# Mutating a nanobody against copper resistance protein C

The target is copper resistance protein C, a bacterial copper-binding protein. The nanobody sits against a site formed by loops and neighbouring strands.

Target sequence: MLLNRTSFVTLFAAGMLVSALAQAHPKLVSSTPAEGSEGAAPAKIELHFSENLVTQFSGAKLVMTAMPGMEHSPMAVKAAVSGGGDPKTMVITPASPLTAGTYKVDWRAVSSDTHPITGSVTFKVK

Starting nanobody: QVQLVESGGGVVQTGDSLMLSCTVSGHLSSKAVLGWFRQTPRKQREFVAAITRTGGAAIYGNSVKGRFTVSRDNAKNMVYLRMNSLKPEDTAVYFCAVNEGPGRDFWDEDSYDYWGQGTQVTVSS

The two are predicted to dock like this:
């Protein structure tokens, strides 16, 4: 007796098999200070990304865009950029304590796909 | 001090391949980036490609992506630029350069601390 059970190729409802998209471009997940926040001067700014960064190709610039009572053109703020202990974290350390005002971090993130993604974070210091 | 010497330039035909070499002497920081730039009559140096000191990651300018490959031989202190499918638009003086610090703009010529003398590549129609 012969059973013909071959090869009906079942569709796989495994559905969520794969997130090959996991190597999509890096995205900013969170920051401290948070976007749009207002608070005390941070000693350092942390940017947390969705992917491990290639630190040699990643970076940021810190600018001041307003003082209390006066908006102005972006003014560069001296800061060092380094990796965090976590490979998904970028750290920006101001060279001097930040004064009251509005600040913007313009960042560039590069992961293993080597496609640069850019963005910014804005926060206020009281 | 870091010194860079390019070689391998020349005159080739459209569609040809060419490999440039850069001898790197001196001490490189662990975070160094080695870059290739090119200069055409438009005056500004154009970013071509960059590679990390270890060779672990490479990045390319849009005009050369898919055609050019940068590679690193740490044992011989060499950086290479393999140029395939050359076009007349690739005609330029090609420079090897070193950027010593992380977080600097790898595409910006002003971020590079040391430069070679350049080697001419000419692609005929």

All structures and binding outcomes here come from computation, not measurement. Numbering is sequential along each chain and follows no antibody scheme.

At the start, binder residues from all three CDR loops surround target F57, while CDR3 also meets target K61 and R108. Each mutant is built on the running best, initially the starting nanobody.

## S30->G/I59->N

Compared with the running best, the S30->G/I59->N mutant is predicted to bind worse. Binder S30 in CDR1 only grazes target Q56, whereas I59 in CDR2 rests against target F57, T114 and P116. Polar asparagine may suit that largely nonpolar patch poorly, but the mutant has no reliable pose and the mutations cannot be separated.

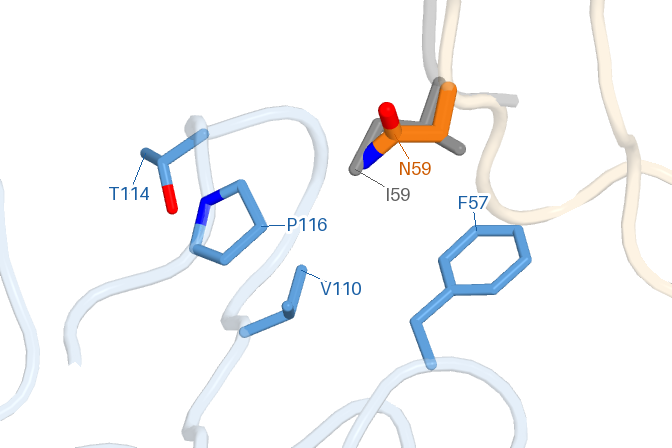
Binder I59->N beside target F57, V110, T114 and P116, with the old side chain gray, the new one orange and target residues blue. In every panel, a dashed line is a polar contact in that particular model; a bond that most other predictions lack is treated as absent in the text.

## R104->P/D105->I

In predicted binding, R104->P/D105->I underperforms the running best. In CDR3, binder R104 brushes target Q56 and R108, and D105 forms salt bridges with target K61 and R108. Proline restricts the backbone and isoleucine puts hydrocarbon near positive charges, but without a dependable pose the cause stays open.

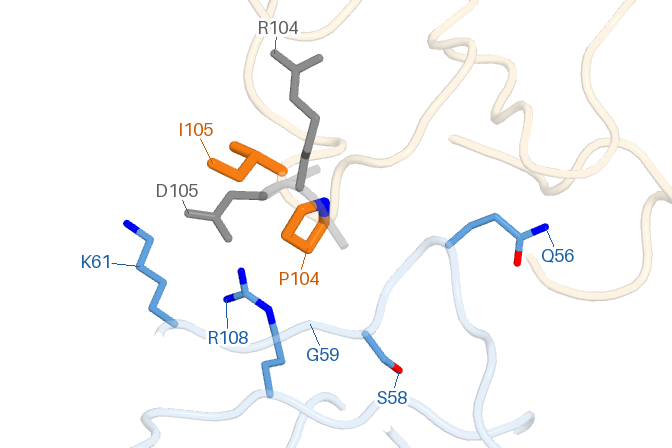
Binder R104->P/D105->I near target Q56, K61 and R108.

## D105->N/F106->P

Judged against the running best, D105->N/F106->P confers greatly improved predicted binding. Binder N105 gives up the salt bridges but lies against target R108. P106 keeps the phenylalanine's contact with target F57 and drops that with R108.

Elsewhere, binder W107 gains target V110 and P116, while binder A50 leaves F57. The pair may reshape CDR3 so that the tryptophan seats better. Both mutations are carried forward.

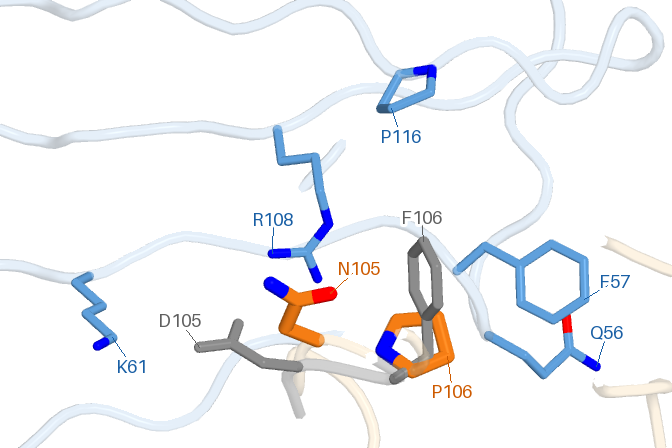
Binder D105->N/F106->P with target F57, K61, R108 and P116.

## W107->I

Under W107->I, the computed affinity moves sharply downward. The CDR3 tryptophan spans target R108, V110 and P116, whereas isoleucine makes no lasting contact. A hydrophobic side chain is apparently not enough without the reach and flat face of the indole ring.

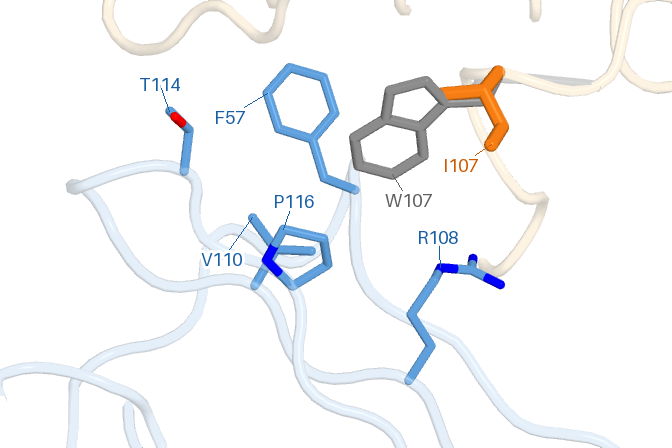
Binder W107->I beside target R108, V110 and P116.

## A32->E/A57->S

Introduced into the binder, A32->E/A57->S severely compromises predicted affinity. Binder position 32 in CDR1 has no persistent target contact in either form, and S57 in CDR2 meets target V54 and F57 just as alanine does. Binder G103 even gains a backbone hydrogen bond with target S58, so the contacts do not explain the loss.

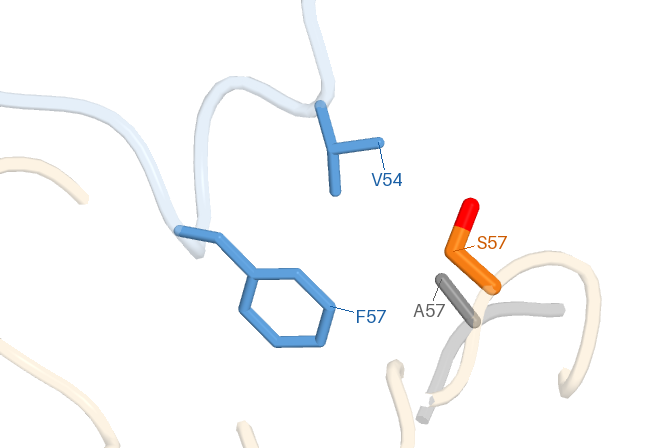
Binder A57->S against target V54 and F57.

## V33->T

Set against the running best, the V33->T mutant is predicted to bind far worse. Binder V33 in CDR1 nestles against target Q56 and F57, while the mutant cannot be placed with confidence. Threonine has nearly the same shape but swaps a methyl for a hydroxyl, suggesting that this spot needs a nonpolar surface.

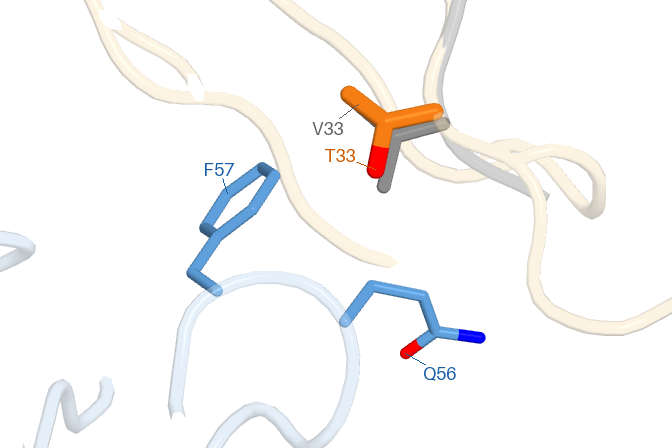
Binder V33->T beside target Q56 and F57.

## V33->N

The modelled binding of V33->N falls far short of the running best. A polar amide replaces the hydrocarbon touching target Q56 and F57, and no trustworthy pose emerges. As with threonine, the likely cost is shielding a polar group from water without offering it a partner.

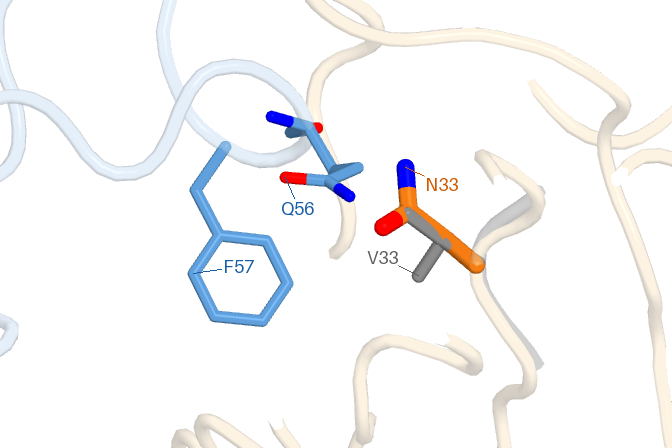
Binder V33->N overlaid on the earlier design's pose, with target Q56 and F57.

## R104->E

Relative to the running best, R104->E confers much diminished predicted binding. Binder R104 now hydrogen bonds to target R108 through its backbone, which glutamate could also do in principle. The mutant's pose is unresolved, so it is only a guess that reversing the charge disturbs CDR3.

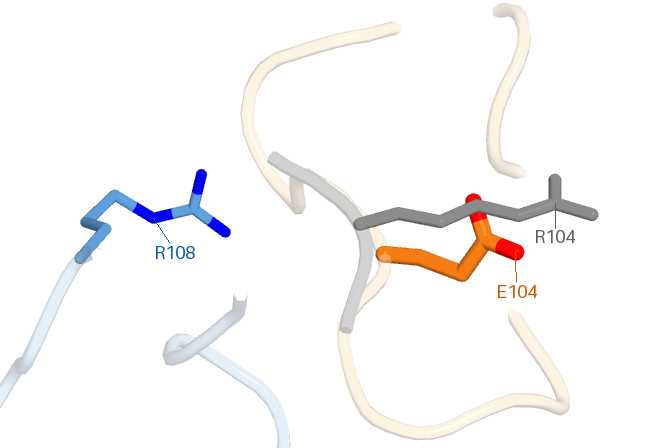
Binder R104->E next to target R108.

## A57->Y

With A57->Y, the predicted affinity moves upward. Tyrosine keeps the alanine's contacts with target V54 and F57 and extends to S112. Its ring probably covers loop surface that a methyl group cannot reach from CDR2. This mutant becomes the running best.

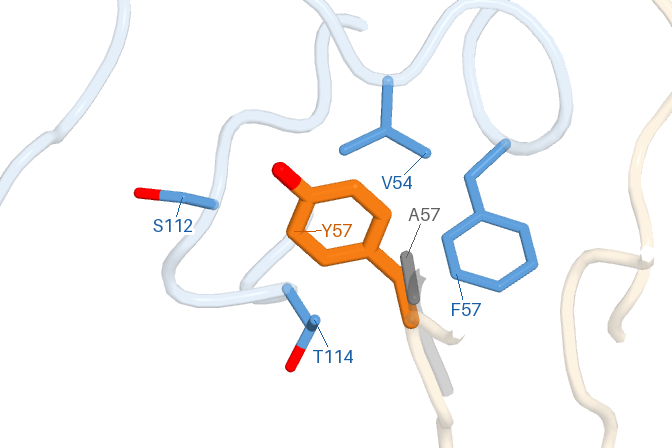
Binder A57->Y among target V54, F57, S112 and T114.

## G103->I/R104->W

Introducing G103->I/R104->W leaves the computed affinity badly compromised. Binder G103 in CDR3 skims target T55, S58, G59, A60, V81 and R108, while R104 supplies its backbone bond. The mutant has no reliable pose. Branched isoleucine or bulky tryptophan may distort the loop, but neither can be singled out.

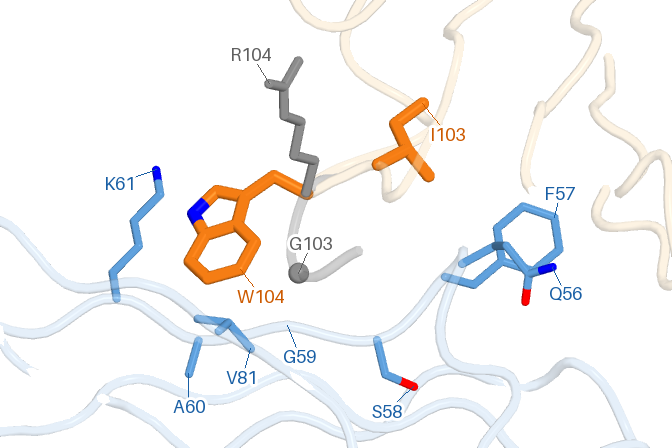
Binder G103->I/R104->W near target S58, G59, A60 and V81.

## V33->E

Weighed against the running best, the V33->E mutant is expected to bind far worse. No convincing pose replaces the valine's fit against target Q56 and F57. Burying a charge is costly, and the result fits the inference that binder position 33 dislikes polarity.

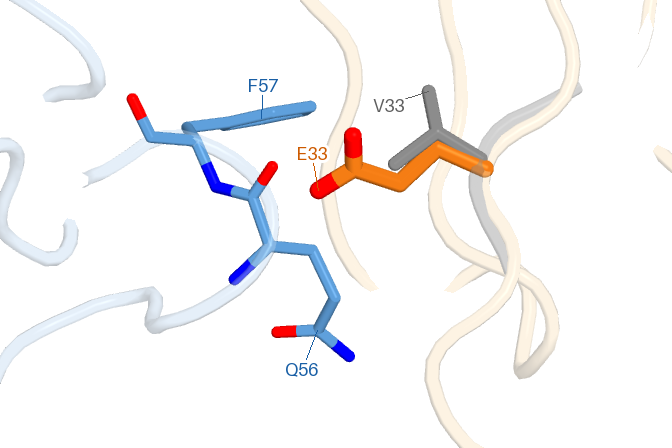
Binder V33->E superimposed on the earlier design's pose, beside target Q56 and F57.

## P106->M

In modelled binding, P106->M trails the running best by a wide margin. Binder P106 leans on target F57, whereas the mutant's placement is uncertain. Methionine is also nonpolar but flexible, so proline's compact ring and its restraint on the backbone may be what matters.

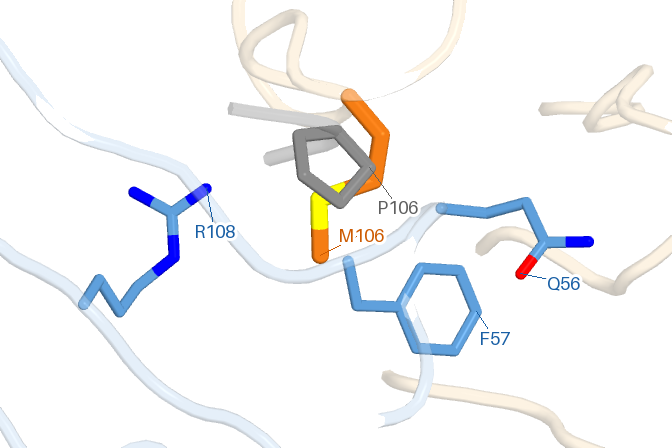
Binder P106->M with target Q56, F57 and R108.

## K31->N/G103->Y

Judged against the running best, K31->N/G103->Y confers much stronger predicted binding. Binder position 31 in CDR1 only grazes target T55 and Q56 before and after. Y103, however, turns glycine's glancing contacts into close ones with target T55, G59, V81, S82, G83 and M90. Its backbone hydrogen bonds with that of T55, and its hydroxyl with the backbone of G83.

Binder P102 also gains target T55, although binder I59 loses T114 and W107 loses V110. Tyrosine looks the likelier contributor, but it is not tested alone. Both mutations are carried forward.

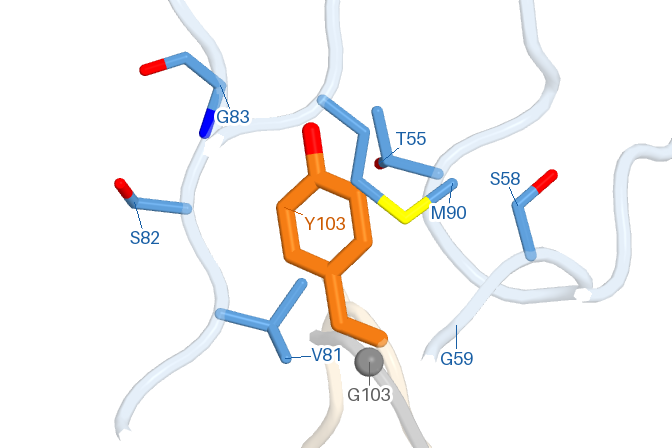
Binder G103->Y among target T55, G59, V81, S82, G83 and M90.

## I59->M/Y103->H

Under I59->M/Y103->H, the predicted affinity drops steeply. Binder M59 keeps target F57 and adds P116. H103 retains the backbone bond with target T55 and bonds to the backbone of S58, but loses G59, G83 and M90. The shorter ring plausibly fills this patch less well, though methionine may share the blame.

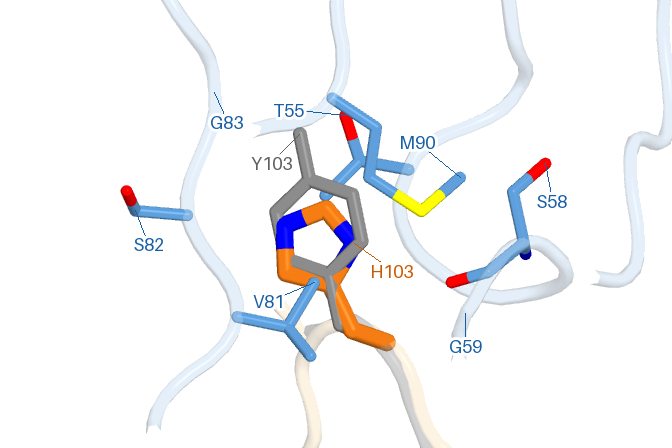
Binder Y103->H with target T55, S58, V81, G83 and M90.

## S30->N/Y57->H

Introduced into the binder, S30->N/Y57->H gives a predicted affinity that is roughly conserved. Binder N30 brushes target Q56 as serine does. H57 holds target V54, F57 and S112 and loses only T114, suggesting that another flat ring can serve here. The running best stays unchanged.

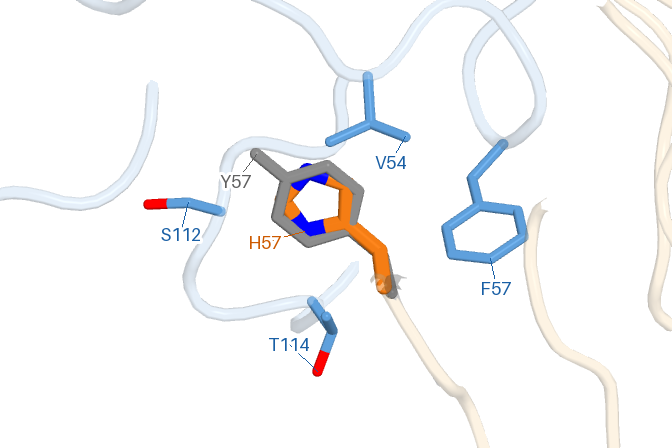
Binder Y57->H beside target V54, F57, S112 and T114.

## Y57->R/R104->V

Compared with the running best, the Y57->R/R104->V mutant is predicted to bind worse. Binder R57 keeps target V54 and F57 but loses S112 and T114, while V104 preserves the backbone bond to target R108. Flexible arginine may cover the loops less well than a ring, although a cost from valine cannot be excluded.

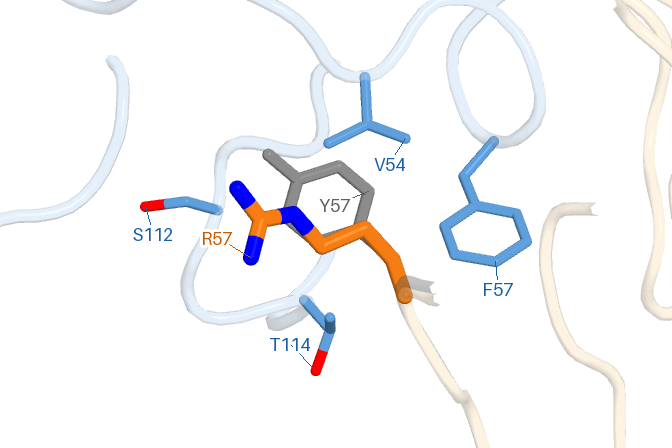
Binder Y57->R beside target V54, F57, S112 and T114.

## K31->N/A57->Y/G103->Y/D105->N/F106->P

The overall best design carries these mutations. It has a confidently modelled interface and is predicted to bind far better than the start.

Final nanobody: QVQLVESGGGVVQTGDSLMLSCTVSGHLSSNAVLGWFRQTPRKQREFVAAITRTGGYAIYGNSVKGRFTVSRDNAKNMVYLRMNSLKPEDTAVYFCAVNEGPYRNPWDEDSYDYWGQGTQVTVSS

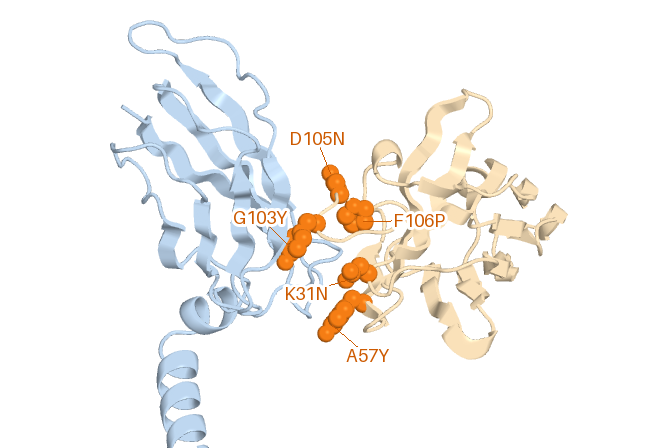
The whole final complex, with the target pale blue, the binder pale orange and side chains that differ from the start as orange spheres.

## What this target wants from a binder

The predictions favor a largely nonpolar collar around target F57, formed by binder V33, T52, Y57, I59 and P106. Valine is preferred at 33 and proline at 106. Position 57 does well with a ring that reaches target S112, whether tyrosine or, apparently, histidine.

In CDR3, they favor a tyrosine at 103 stretching from target T55 to G83 and M90, and a tryptophan at 107 against target R108 and P116. Binder R104 engages target R108 through its backbone, and neutral N105, paired with P106, serves without a salt bridge.

The predictions argue against polar or charged residues at binder position 33, glutamate at 104, methionine at 106 and isoleucine at 107. Replacing I59, or putting isoleucine or histidine at 103, also looks unfavorable, though that evidence comes only from paired mutations.